Interviewer: One arginine in this site offers the binder both backbone hydrogen bonding and a salt bridge. It belongs to a methyltransferase domain-containing protein from Streptomyces.

The target sequence is: MTDEREHGDTTAQPPDWDARAARFDDEPDHGLRDPAVRSAWAARLSSWLPGHPAEVLCGPAEAPPVGERRFDVVLVRHVLWALPDQARALRHWRRLLRPGGRFVLVEGVWGELHLVGVPADRLLALLAPLTAGARVERLSGDSVLWGKEVTDERYAVVAGV

The starting minibinder, 63 residues long, is: VYAFIRLLEAEDGRPGLVLDLPPPSPPHPEPHPFTREDYEEADLFDELLEEVGEAAAERARAR

Backbone model:
Amino acid sequence: MTDEREHGDTTAQPPDWDARAARFDDEPDHGLRDPAVRSAWAARLSSWLPGHPAEVLCGPAEAPPVGERRFDVVLVRHVLWALPDQARALRHWRRLLRPGGRFVLVEGVWGELHLVGVPADRLLALLAPLTAGARVERLSGDSVLWGKEVTDERYAVVAGV
Amino acid sequence: VYAFIRLLEAEDGRPGLVLDLPPPSPPHPEPHPFTREDYEEADLFDELLEEVGEAAAERARAR
Repeated sequence: MTDEREHGDTTAQPPDWDARAARFDDEPDHGLRDPAVRSAWAARLSSWLPGHPAEVLCGPAEAPPVGERRFDVVLVRHVLWALPDQARALRHWRRLLRPGGRFVLVEGVWGELHLVGVPADRLLALLAPLTAGARVERLSGDSVLWGKEVTDERYAVVAGV
Repeated sequence: VYAFIRLLEAEDGRPGLVLDLPPPSPPHPEPHPFTREDYEEADLFDELLEEVGEAAAERARAR
């Protein structure tokens, strides 16, 4: 038995890394009460969305109760991460788009352990059978959106059908 | 999973749909019933969407 004891025992690494990661994960994003955050989101939303709200409700995200209505833009922000079957949800939402319409999917991978969220490359793979093409707008570098510097993956995918 | 759902109207007849949830954060790493804070944030987001839509409509008419 000669193959198992050569692993570097890096438990001598300072615990500072773990403590730093935990503190970083605990720092909350700034919300829309912060005027700079609000202004930054206004600019992004203006670039993605038509019109203004005509109807607001709370309901099942996987199958929104919209009847026979169809849309030129379906924007989904921070919902896909919470769904048990992401591919099925995307197929449903795809049927809500008019010809020539587009998705705008705002997501990320939160925390140092990368256990929560949807990586951009995974989302692009899920969208490939449903769309004609896609681009990624990276949001992590735009710290004003969050009211702080962030290092985790945050993005919007814009994908035409 | 329940989300905030918004149907958008535009003067040019190109409607939009917005689905929105708070991103994951402690202590709620999984979906949860909406809290008071969640509803307050949703109200702020609705106000933002209204402002964005009004500005877009104004620019479209300025030609």

How do they meet?

Designer: Two binder strands pair with target strands, one of them at that arginine, Arg77. A proline-rich loop and a helix cover neighbouring surfaces. The structures and outcomes are all computed predictions about the interface, not measurements.

Interviewer: What does Leu21→Ile do in the binder's second strand?

Designer: Leu21 makes that backbone bond to Arg77 and rests against target Val79. The swap is predicted to diminish binding greatly. Isoleucine touches target His78 instead, the bond disappears, and binder Pro24 loses its packing. Branching close to the backbone may disturb the end of the strand.

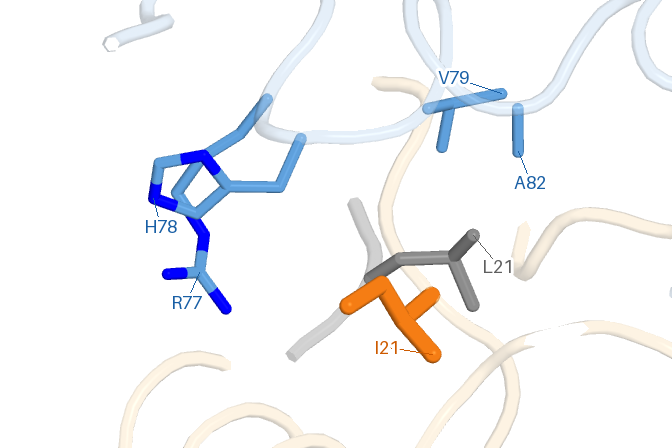
Leu21→Ile near target Arg77, His78 and Val79, with the old side chain gray, the new one orange and target residues blue. Each close-up shows one of several predicted models, with close polar atoms joined by dashes; some don't hold up in repeat predictions, and the text doesn't count them.

Interviewer: And Leu7→Trp, in the first strand?

Designer: Leu7 pairs with the target backbone and contacts its Glu55, Arg69 and Phe71. Predicted binding is essentially unchanged, so leucine stays. Tryptophan keeps those contacts and reaches target Leu57, Pro65 and Val66. There seems to be room, but no reward for filling it.

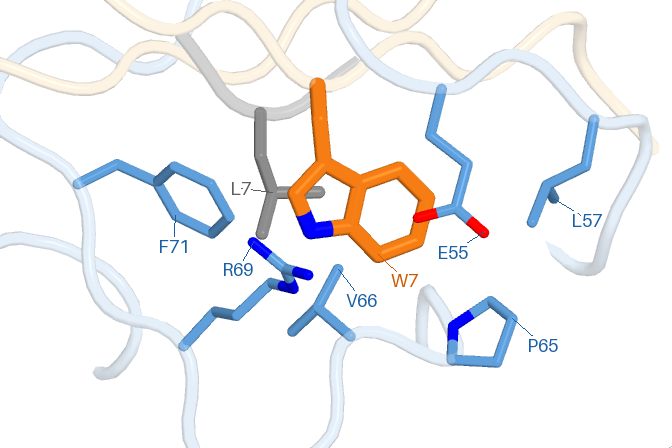
Leu7→Trp among target Glu55, Leu57, Pro65, Val66, Arg69 and Phe71.

Interviewer: What about Arg59→Ile, in the helix?

Designer: Arg59 only grazes target Ser46. The design is predicted to bind more weakly. Isoleucine finds no lasting contact, and so small a change at the interface does not explain the loss.

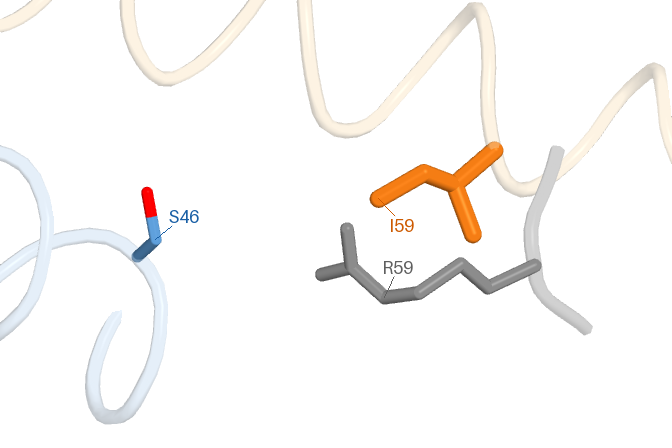
Arg59→Ile beside target Ser46.

Interviewer: How does Val1→Leu fare?

Designer: Val1 bonds to the backbone of target Ala61 and lies against Ala82 and Leu83. Predicted binding holds level, and valine stays. Leucine makes the same contacts, so either greasy side chain appears adequate.

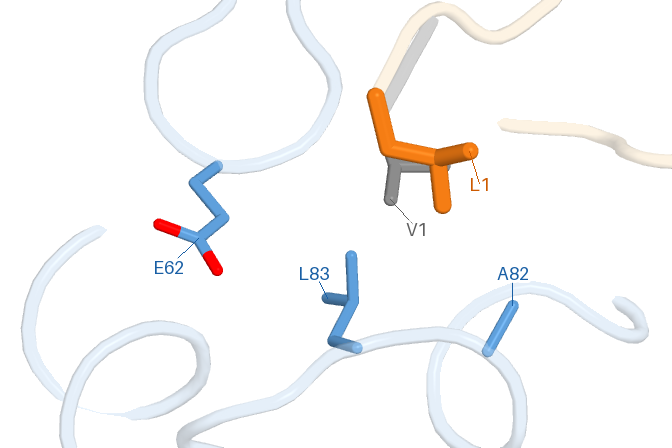
Val1→Leu near target Glu62, Ala82 and Leu83.

Interviewer: What happens with Leu17→Tyr?

Designer: Leu17, in the second strand, nestles against target Phe71 and Val74 while its backbone pairs with Val73 and Leu75. This design is predicted to bind far more weakly. The binder adopts another pose, with tyrosine by target Ala82 and Leu83. The ring is probably too bulky for the original spot.

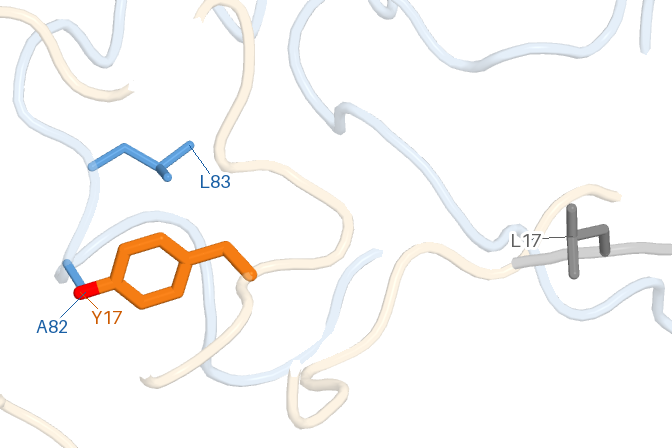
Leu17→Tyr with target Ala82 and Leu83, the old binder overlaid on the new pose.

Interviewer: And Leu21→Val?

Designer: This replaces the leucine at target Arg77 and Val79 again, and is predicted to diminish binding sharply. The pose changes and valine has no stable partner. Like isoleucine, it branches at its first side-chain carbon, which may be the shared problem.

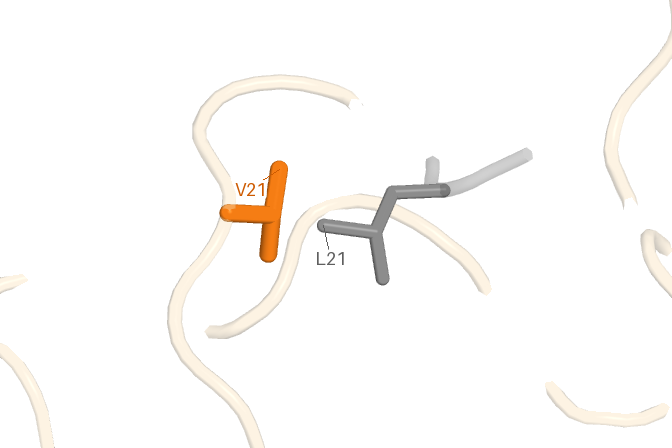
Leu21→Val, the old binder overlaid on the new pose, with no target residue close enough to draw.

Interviewer: What about Leu21→Phe?

Designer: With the same leucine exchanged for a ring, the design is predicted to bind more weakly, though the loss is smaller. The Arg77 bond survives, but the Val79 contact goes, and binder Pro24 leaves target Trp81 and Val116. Leucine's shape seems to suit both the strand pairing and the loop beyond.

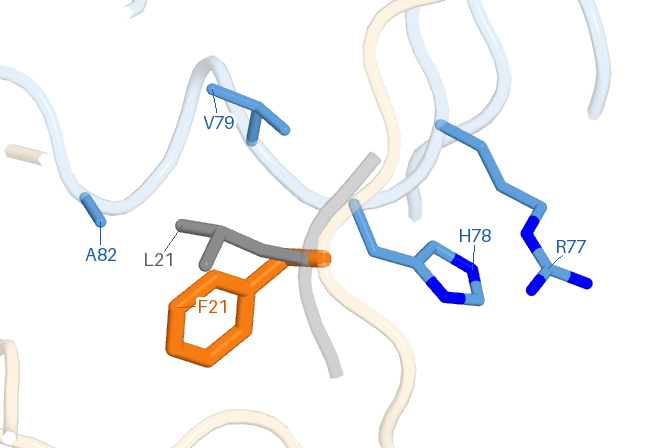
Leu21→Phe near target Arg77, His78, Val79 and Ala82.

Interviewer: What does reversing a charge with Glu41→Lys do?

Designer: Glu41, in the helix, touches target Leu32 and hydrogen-bonds to its backbone. The swap is predicted to diminish binding. Lysine contacts target Asp29 instead. It cannot accept a hydrogen bond as glutamate does, which likely costs the hold on Leu32.

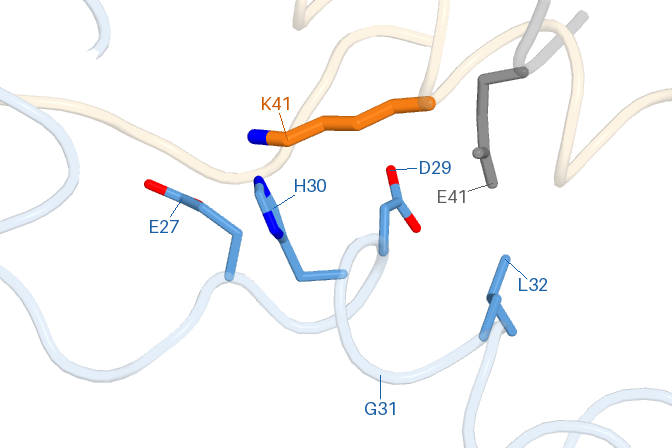
Glu41→Lys beside target Asp29, Gly31 and Leu32.

Interviewer: And Leu17→Ala?

Designer: This trims the side chain lying on target Phe71 and Val74. The design is predicted to bind much more weakly. The pose shifts, alanine holds no steady contact, and binder Leu48 loses target Leu32. A methyl group is probably too small to anchor the strand.

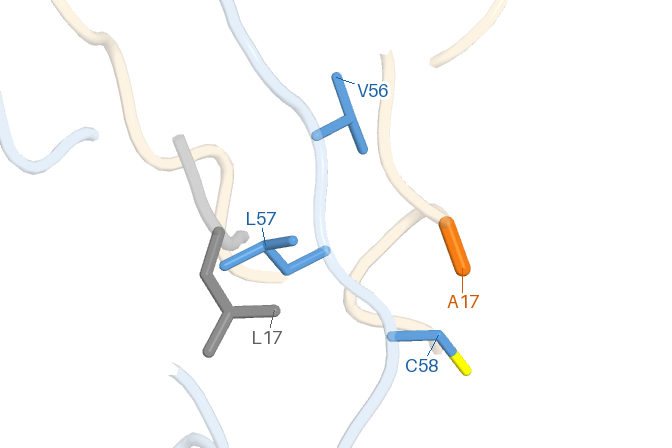
Leu17→Ala with target Val56, Leu57 and Cys58, the old binder overlaid on the new pose.

Interviewer: How about Tyr2→Glu?

Designer: Tyr2 lies along target Cys58, Gly59 and Pro60. The swap is predicted to boost binding, and this design becomes the baseline. Glutamate keeps the first two contacts, while binder Pro29 gains one with target Val116. The ring appears dispensable, but the contacts do not clearly explain the gain.

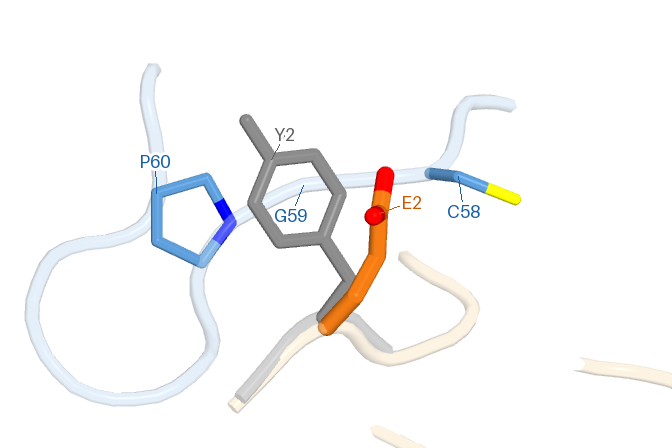
Tyr2→Glu alongside target Cys58, Gly59 and Pro60.

Interviewer: What does Pro26→Ala do on that baseline?

Designer: Pro26 sits in the loop without a consistent target partner. The design is predicted to bind more tightly and takes over as the baseline. Alanine just brushes target Asp25, binder Glu2 gains a hydrogen bond to the target's Gly59 backbone, and the Pro29 contact with Val116 goes. A less rigid loop may let the binder settle better.

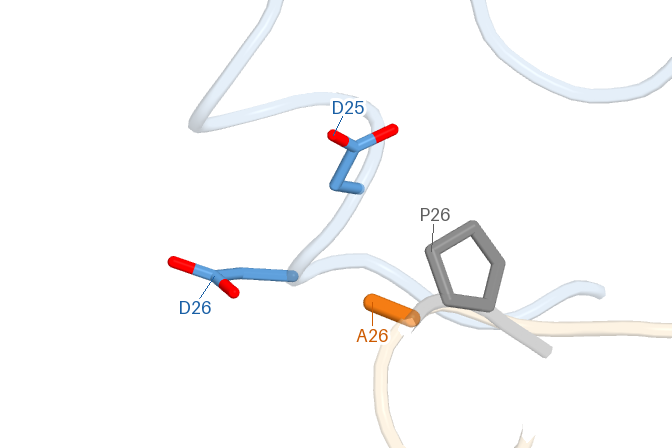
Pro26→Ala near target Asp25 and Asp26.

Interviewer: And Leu49→Met, in the binder's helix?

Designer: That leucine touches target Leu45 and Pro53. Predicted binding is about the same, so the baseline stands. Methionine keeps only Pro53, and binder Leu7 loses target Arg69. A similarly sized nonpolar chain seems to be tolerated.

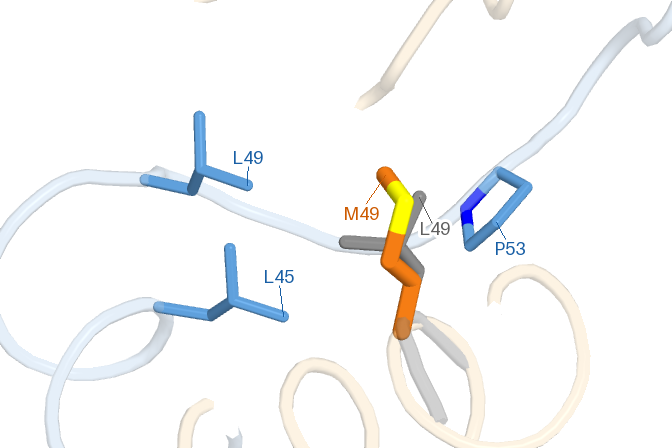
Binder Leu49→Met near target Leu45, Leu49 and Pro53.

Interviewer: What about Pro15→Glu?

Designer: Pro15, in the second strand, contacts target Phe71 and Arg98 and pairs with the backbone of Asp72. The swap is predicted to boost binding and joins the baseline. Glutamate keeps those contacts, adding a salt bridge to Arg98 and a backbone bond to target Val73. Binder Glu9 also bridges to target Arg69. Both the negative charge and the backbone NH, which proline lacks, plausibly help.

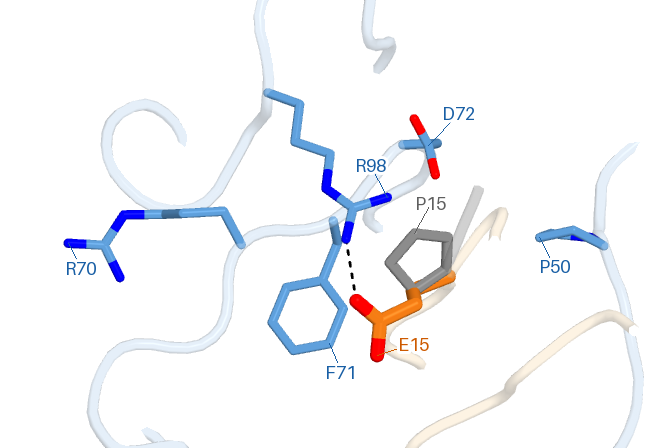
Pro15→Glu near target Phe71, Asp72 and Arg98.

Interviewer: How does Gly53→Leu turn out?

Designer: This helix glycine lightly touches target Gly51 and His52. The swap is predicted to diminish binding heavily. Leucine presses on both and on target Pro53, but binder Glu50 loses His52 and binder Ala26 loses target Phe24. The added bulk probably stops the helix from sitting close.

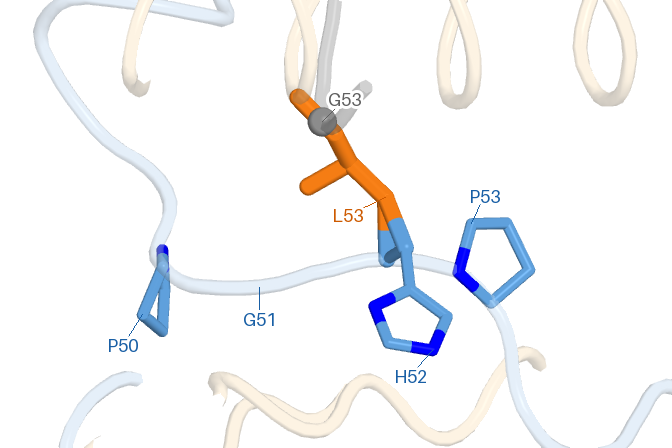
Gly53→Leu against target Gly51, His52 and Pro53.

Interviewer: And Pro22→Val?

Designer: Pro22, just past the second strand, skims target His78 and Trp81. The design is predicted to bind far more weakly. Valine makes no lasting contact, and backbone bonds from binder Leu21 to Arg77 and binder Gly13 to Arg98 vanish. This proline likely matters for the shape it gives the chain.

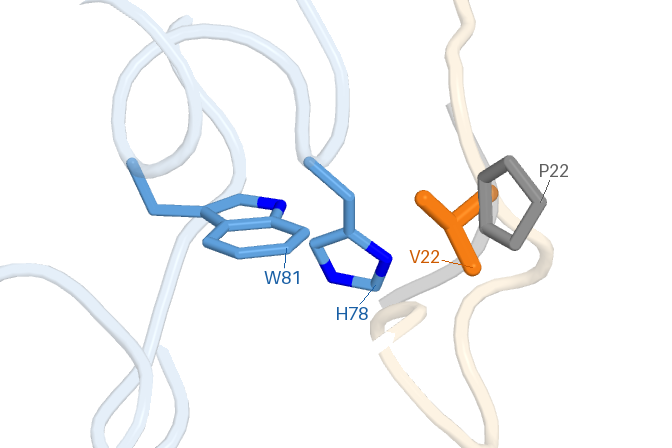
Pro22→Val near target His78 and Trp81.

Interviewer: What about its neighbour, Pro23→His?

Designer: Pro23 rests on target His78 and Trp110. Predicted binding falls steeply. Histidine keeps neither contact, and distant ones suffer too, including the salt bridge from binder Glu9 to Arg69. Proline probably supplies both a compact packing surface and rigidity.

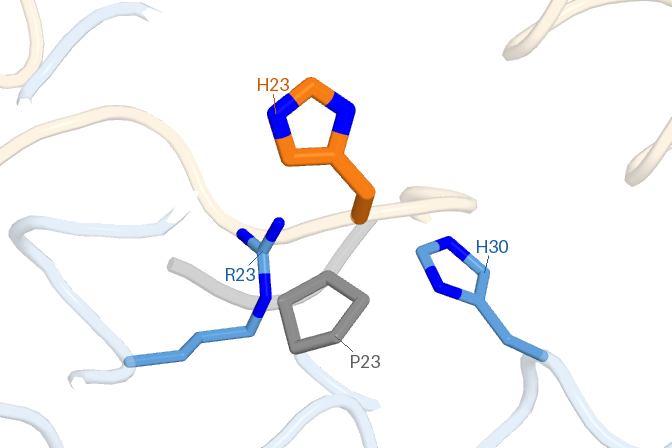
Pro23→His with target Arg23 and His30, the old binder overlaid on the new pose.

Interviewer: And Leu17→Arg?

Designer: This puts a charge where leucine meets target Phe71 and Val74, and is predicted to diminish binding severely. The binder takes a different pose, with arginine barely reaching target Val56 and Cys58. Together with tyrosine and alanine, it suggests that this spot needs a medium-sized nonpolar side chain.

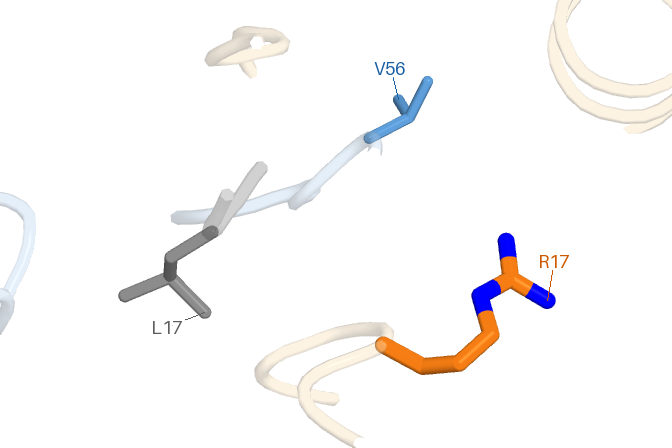
Leu17→Arg with target Val56, the old binder overlaid on the new pose.

Interviewer: Which design comes out best overall?

Designer: The one carrying Tyr2→Glu + Pro26→Ala + Pro15→Glu. It is predicted to bind far more tightly than the start, with a confidently modelled interface.

Its sequence is: VEAFIRLLEAEDGREGLVLDLPPPSAPHPEPHPFTREDYEEADLFDELLEEVGEAAAERARAR

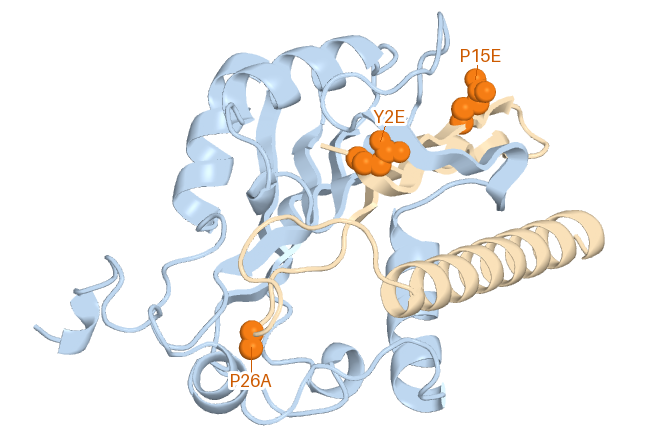
The final complex, with the target pale blue, the binder pale orange and side chains that differ from the start as orange spheres.

Interviewer: So what does this target want from a binder?

Designer: The predictions favor two paired strands, with binder Leu17 against target Phe71 and Val74, and binder Leu21 at target Arg77 and Val79. They favor glutamate at binder position 15, facing target Arg98, at 41, by the target's Leu32 backbone, and at 2. In the loop, they prefer proline at 22 and 23 but alanine at 26. Positions 1, 7 and 49 tolerate the other hydrophobic residues tried, without gain. The changes they disfavor are a ring, a charge or a tiny side chain at 17, early branching or a ring at 21, lysine at 41, isoleucine for Arg59, and bulk at Gly53, where the helix runs close to the target.